# Substitutions in a minibinder against the copper chaperone PCu(A)C

The target is the copper chaperone PCu(A)C from Variovorax.

Target sequence: MVHAHEYSAGALKIVHPFAAVSPPGATSGAAFIVRIENARPEQDRLIRATSPIASQVLLHQHETTSNGVMKMREVGFISVEGGANTNLGRDSGYHLMLHKLQKPLVAGDKFPATLYFERAGPVEVHFAVTPSASGSADKVQHHKH

Starting binder: QVLSFEEMKTKMQMFMAAMDGGVEFVFDENGLRMTIDPDMSPDAQEFARMFLREMKRALKERLREEQ

A model of the two together, with the target as the first chain:
Amino acid sequence: MVHAHEYSAGALKIVHPFAAVSPPGATSGAAFIVRIENARPEQDRLIRATSPIASQVLLHQHETTSNGVMKMREVGFISVEGGANTNLGRDSGYHLMLHKLQKPLVAGDKFPATLYFERAGPVEVHFAVTPSASGSADKVQHHKH
Amino acid sequence: QVLSFEEMKTKMQMFMAAMDGGVEFVFDENGLRMTIDPDMSPDAQEFARMFLREMKRALKERLREEQ
């Protein structure tokens, strides 16, 4: 039985890592995490990630300029505040970017990755590839599926 | 269902991520606009244009609801 929905690393619980289906011709992928729970009062930081399916994994943040331009930029870490939940994805503006994929991401696939936290250390997780725009794959909306 | 402005923003952000920055959105007083990397394949460009059409339709419906 696969424990694909939750992963533990020290005081952290990583819940539902998922990734978007690749658009036509894409060589990069976007990956998200429903939430990271930090049970300790001390902050942690996601500082790096790797996966065998990509040459590089970057930490990104979305932003909107004062002129209404929506942008993405690389960041050096993602803070995981103590006693709180942090998400990477739809609401937080943070995500992981996988560069130079070995093959396109297809719905139903899973792929391994290692997340490196400053305090908790490395944790292996599996990302589940889901349709990026599908409400049926988005379990954090207003309804359960 | 009529999407909120925040929901539309989130959908656009995830789409930009999935397209690896091959599209950029601008949402200001002149409306919603998108730029496309011309080096994307024709299929990827059409995919992006269909998404923009969907978002513009959502925006129009949202503004109608607020009248």

All structures and effects come from comparing computed interfaces, and none is measured.

## Round 1: M14T

M14T on the binder lowers predicted binding relative to the starting design. Met14, in the first helix, rests against target Phe32, whereas the variant cannot be placed reliably on the target. In this background, the short, branched threonine may be a poor replacement for that hydrophobic contact. The starting design remains the current lead.

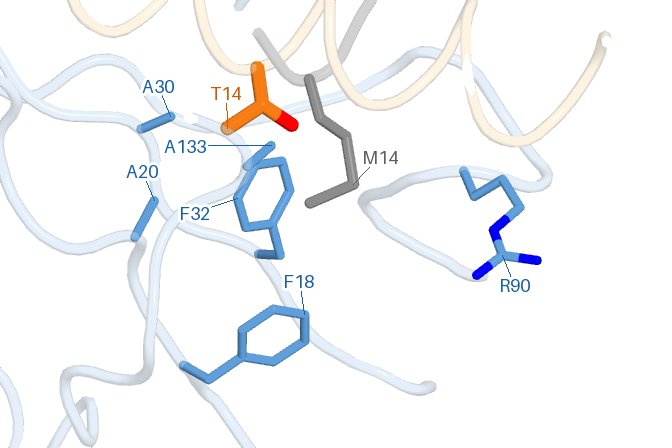
M14T near target Ala20, Phe32 and Arg90, with the old side chain gray, the new one orange and target residues blue. Each close-up shows one of several predicted models, with close polar atoms joined by dashes; the description keeps to bonds found in a majority of the models.

## Round 2: Q13F

Following Q13F, the complex shows improved predicted binding. Gln13, in the first helix, makes a backbone hydrogen bond with target His62 and touches both it and Met70. Phe13 gives up the bond, keeps both contacts and adds target Glu63. An aromatic ring plausibly covers the histidine and methionine better than a polar amide does. The binder also repositions, bringing its Met14 to target Ala20 and its Ala17 to target Met72. Q13F is carried forward.

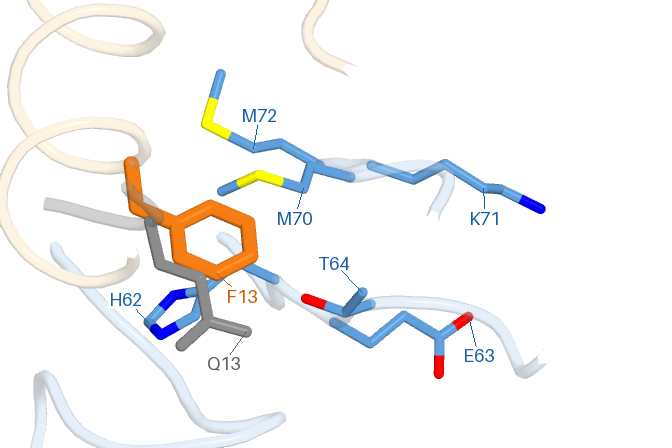
Q13F beside target His62, Glu63 and Met70.

## Round 3: A17V, D20L, V26Y

In the A17V, D20L, V26Y variant, the binder's modelled hold is much weaker. In the current lead, helical Ala17 sits against target Ala30 and Met72, loop residue Asp20 hydrogen-bonds to target Ser28, and strand residue Val26 meets target Val69. The variant has no dependable placement. Crowding or the lost bond could be responsible, but no substitution is isolated, and none is kept.

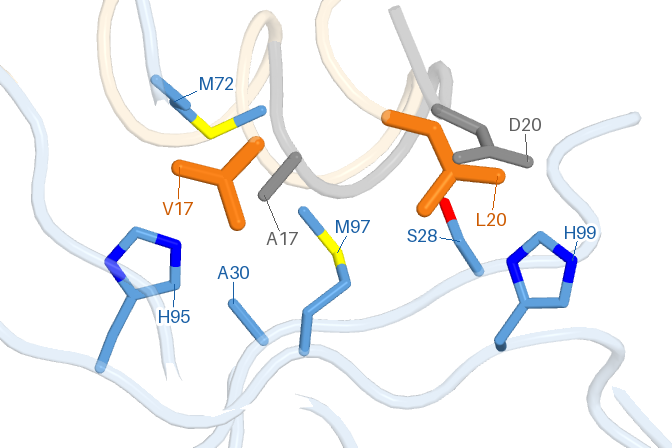
A17V and D20L among target Ser28, Ala30, Met72 and Met97.

## Round 4: E6D, M14G, A18L

When E6D, M14G and A18L are applied to the first helix, binding is expected to weaken sharply. Glu6 lies near the like-charged target Asp91, while Asp6 has no lasting contact. Met14 reaches target Ala20, Phe32 and Ala133, but Gly14 only grazes Ala30 and Phe32. Leu18 retains alanine's contact with target Pro23. Glycine removes packing and tends to destabilize helices, making it a plausible but unproven cause. The set is dropped.

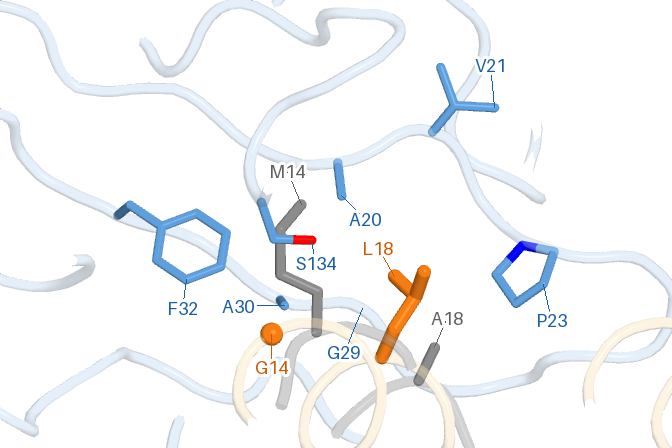
A18L and M14G near target Pro23, Ala30 and Phe32.

## Round 5: E6I, E7Q, F25K

E6I, E7Q and F25K on the binder send predicted binding far below the current lead, and the model finds no credible complex. Glu6 neighbors target Asp91, and Glu7 makes no regular contact. Phe25, in the first strand, lies against target Met70 and pairs with its backbone. A charged lysine may suit that nonpolar site poorly, although it is not tested alone. All three are discarded.

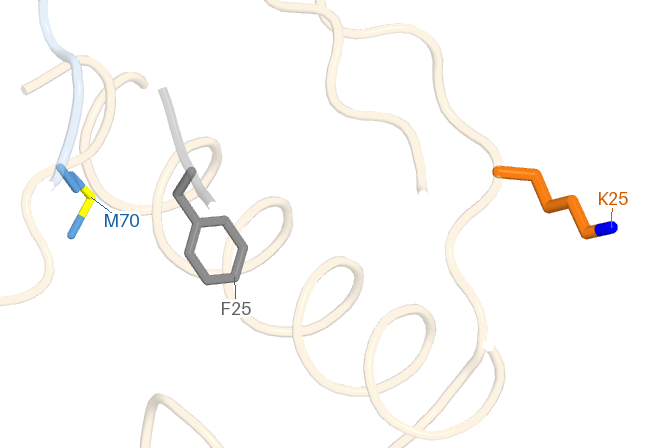
F25K beside target Met70, with the variant laid onto the earlier design's pose.

## Round 6: A18Q

Following A18Q, the complex shows essentially unchanged predicted binding. Like alanine, Gln18 touches target Pro23, but it also reaches target Ala20 and hydrogen-bonds to the Val21 backbone. Elsewhere, binder Lys11 bonds to target Ser134, while Met14 loses target Ala20 and Ala17 loses target Met72. Gains and losses may cancel, and the current lead stays.

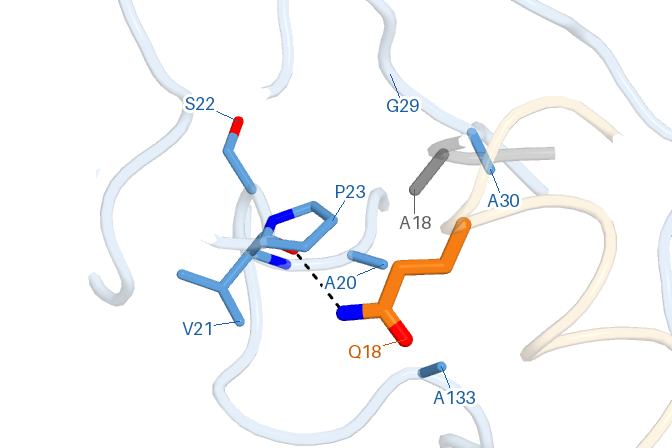
A18Q beside target Ala20, Val21 and Pro23.

## Round 7: F27Y

In the F27Y variant, the binder's computed hold is about the same. Both residues join the first strand to target Gly68 through a backbone-to-backbone hydrogen bond, and the added hydroxyl finds no target partner. The substitution is not adopted.

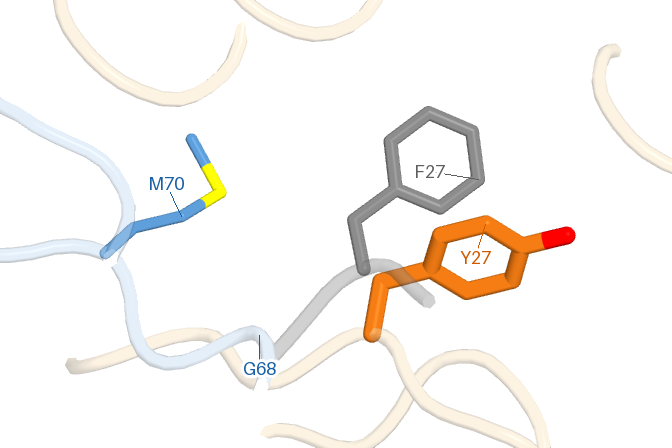
F27Y near target Gly68 and Met70.

## Round 8: E6D, D20A, F25Y

When E6D, D20A and F25Y are applied, binding is expected to stay roughly level. Asp6 trades proximity to target Asp91 for a salt bridge with target Arg90. Ala20 loses the bond to target Ser28 but still touches Met97, and Tyr25 preserves both interactions with target Met70. The binder resettles, and its Met12 and Phe13 leave target Met70, perhaps offsetting the salt bridge. The current lead stands.

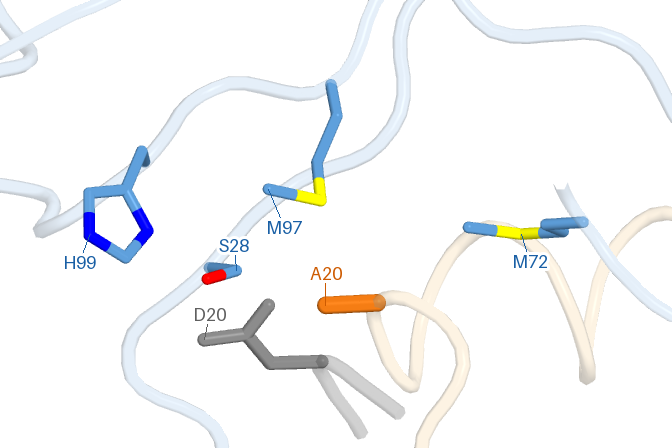
D20A near target Ser28, Met97 and His99.

## Round 9: M14E

M14E on the binder leaves predicted binding about flat. Glu14 keeps methionine's contact with target Phe32, possibly through its methylene groups, but loses target Ala20 and Ala133. Those two contacts therefore appear dispensable. Met14 stays in the current lead.

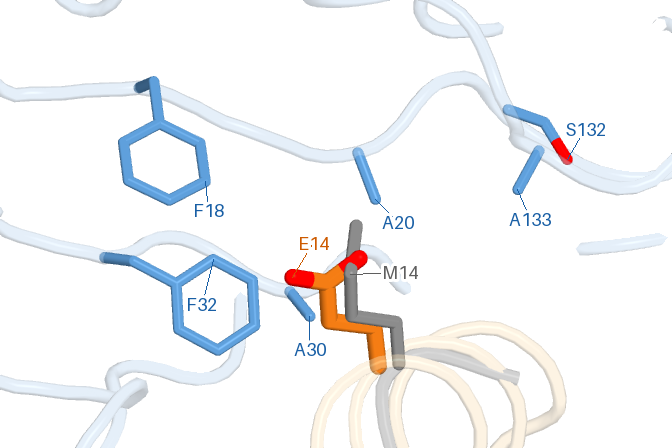
M14E near target Ala20, Phe32 and Ala133.

## Round 10: E6Q, M16L, F27V

Following E6Q, M16L and F27V, the complex shows impaired predicted binding. Gln6 removes the like charge near target Asp91. Helical Leu16 keeps methionine's contacts with target Met70 and Met72 and adds Lys71, while Val27 preserves the backbone bond to target Gly68. Binder Met14 and Ala17 lose contacts much as in the neutral sixth round, so the contacts do not explain the decline. The set is rejected.

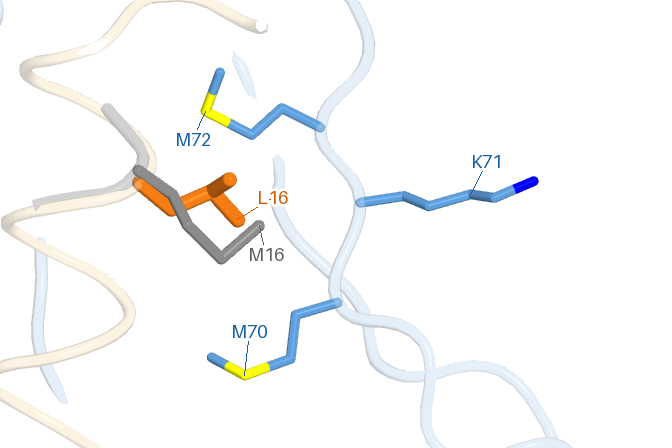
M16L beside target Met70, Lys71 and Met72, with the old binder laid onto the new pose.

## Round 11: F27Y, D28E, F47I

In the F27Y, D28E, F47I variant, the binder's modelled hold is weaker. Tyr27 still bonds to target Gly68, and loop residue Glu28 loses aspartate's marginal contacts with target Asn67 and Gly68. In the second helix, Phe47 spans target Pro23 and Pro24, but Ile47 reaches only Pro24. Since F27Y alone is neutral and aromatic rings stack well on proline, F47I is a reasonable suspect, though D28E is not excluded. None is retained.

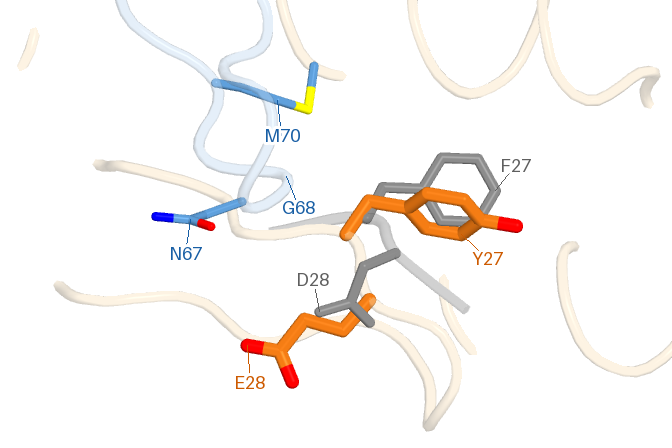
F27Y and D28E near target Asn67, Gly68 and Met70.

## Round 12: M14T, A18Q, F47Y

When M14T, A18Q and F47Y are applied, binding is expected to strengthen greatly. Thr14 only brushes target Ala20 and Phe32, which methionine contacts firmly. Gln18 keeps target Pro23, bonds to the Val21 backbone and adds a backbone-to-backbone bond with target Ser28. Tyr47, like phenylalanine, covers both target prolines. The binder takes a new position, with its Lys9 reaching target Met70 and its Phe13 and Met16 reaching target Lys71.

Alone, M14T is unfavorable in the starting design and A18Q is neutral, while F47Y is never isolated. The smaller threonine may let Gln18 settle against the target, but the credit belongs to the combination. All three enter the current lead.

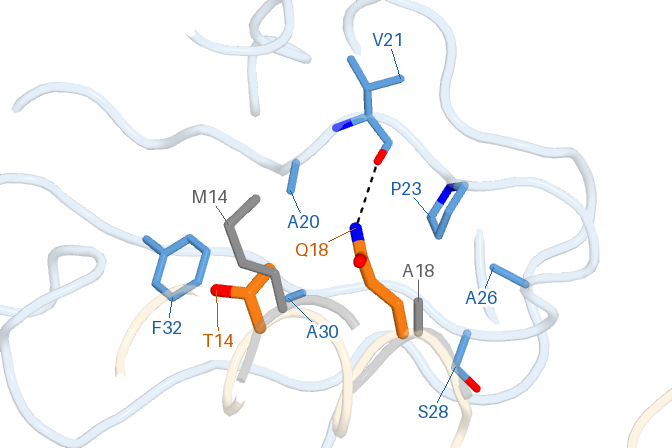
A18Q and M14T near target Val21, Pro23, Ser28 and Phe32.

## Round 13: T10H, K11A, E46N

T10H, K11A and E46N on the binder leave predicted binding close to the current lead. In the first helix, His10 keeps threonine's contact with target Arg90 and adds Phe32, while Ala11 loses lysine's contact with target Ser136. Position 46 stays unengaged. Binder Glu7 gains a salt bridge with target Arg90, again without net benefit, and the set is not kept.

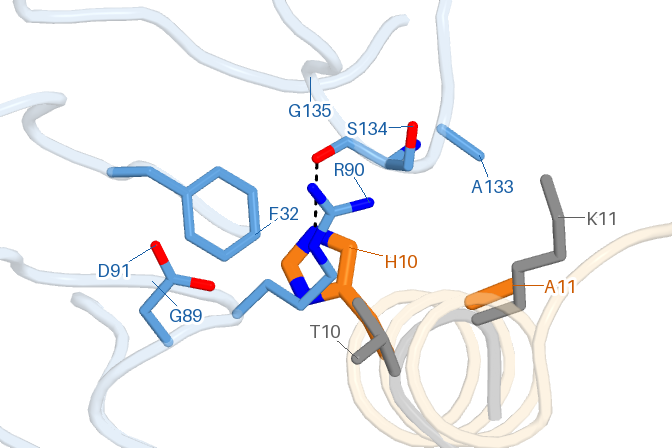
T10H and K11A near target Phe32, Arg90 and Ser134.

## Round 14: F51L, E54D, R57L

Following F51L, E54D and R57L in the second helix, the complex shows impaired predicted binding. Phe51 leans on target Ala137, while Glu54 and Arg57 skim target Val140 and Lys144, respectively. None of the shorter replacements maintains a contact, and binder Ala44 loses target Gly25. Together, these peripheral contacts may help seat the helix. The current lead is unchanged.

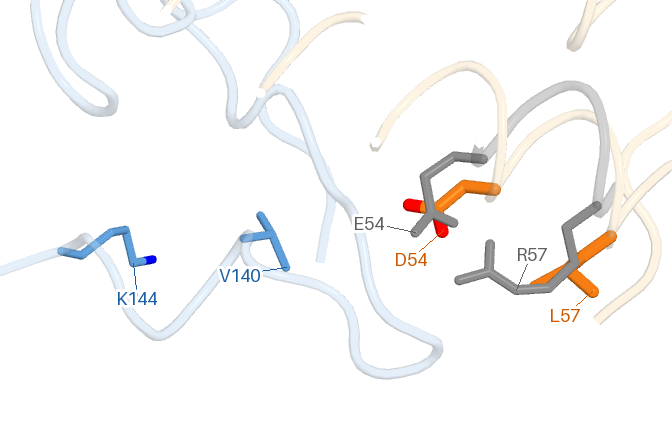
R57L and E54D near target Val140 and Lys144.

## Round 15: D20W

In the D20W variant, the binder's computed hold is weaker. Asp20 in the current lead hydrogen-bonds to target His99. Trp20 replaces this bond with packing against target Ser28, Leu58, Met97 and His99, while binder Ala17 loses target His95. Because alanine is tolerated in round 8, bulk may matter as much as the lost bond. Asp20 is retained.

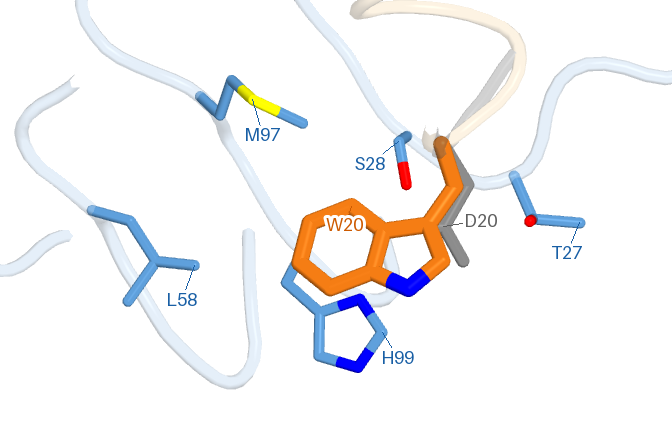
D20W among target Ser28, Leu58, Met97 and His99.

## Round 16: M12Q, D20N, M50G

When M12Q, D20N and M50G are applied, binding is expected to weaken severely, and no trustworthy docking emerges. M12Q puts a polar group where the first helix meets target Met70, and D20N removes the charge beside target His99. Met50 has no consistent target contact, but glycine could destabilize the second helix. The causes cannot be separated, and the set is dropped.

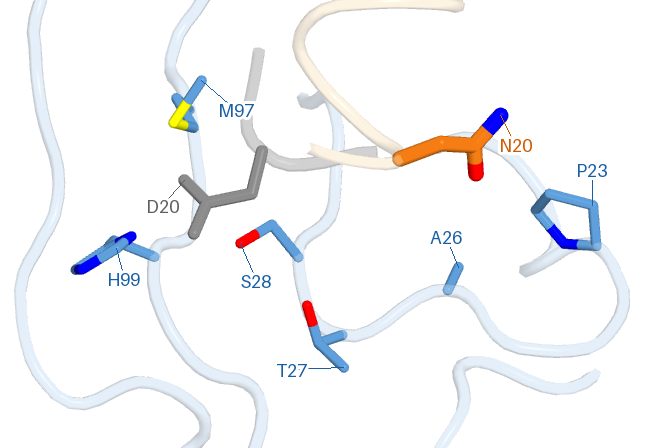
D20N near target Ser28, Met97 and His99, with the variant laid onto the earlier design's pose.

## Final design

The best design is that of round 12, carrying Q13F, M14T, A18Q and F47Y. Its interface is modelled with confidence, and its predicted binding far exceeds that of the starting design.

Final binder: QVLSFEEMKTKMFTFMAQMDGGVEFVFDENGLRMTIDPDMSPDAQEYARMFLREMKRALKERLREEQ

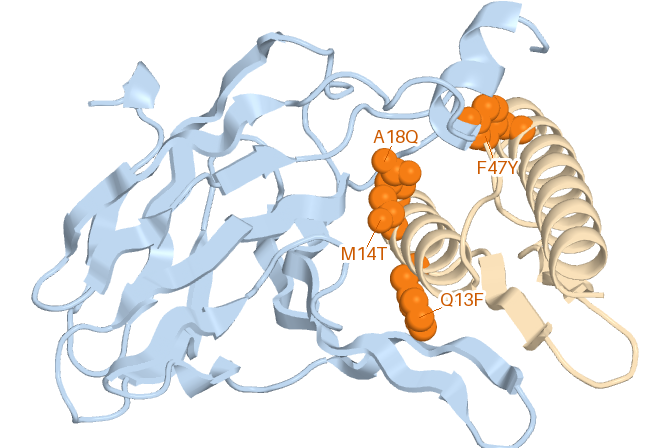
The final complex, with the target pale blue, the binder pale orange and side chains that differ from the start as orange spheres.

## What the predictions favor

The predictions favor nonpolar coverage of target Met70, Lys71 and Met72 by binder Met12, Phe13 and Met16, with the ring at position 13 also meeting target His62. Binder positions 25 and 27 pair with the backbone of target Met70 and Gly68, and both accommodate phenylalanine or tyrosine.

Around target Pro23, the preferred combination is a hydrogen-bonding glutamine at binder position 18, threonine at 14 and an aromatic tyrosine at 47. Binder Ala17 lies against target His95, the compact Asp20 bonds to target His99, and Phe51 reaches target Ala137.

The clearest change to avoid is tryptophan at position 20, and threonine at 14 is unfavorable when introduced alone into the starting design. Helical glycines, lysine at 25 and loss of the rings at 47 or 51 are also suspect, though each is tested only in combination. Variants that add salt bridges to target Arg90 bring no predicted gain.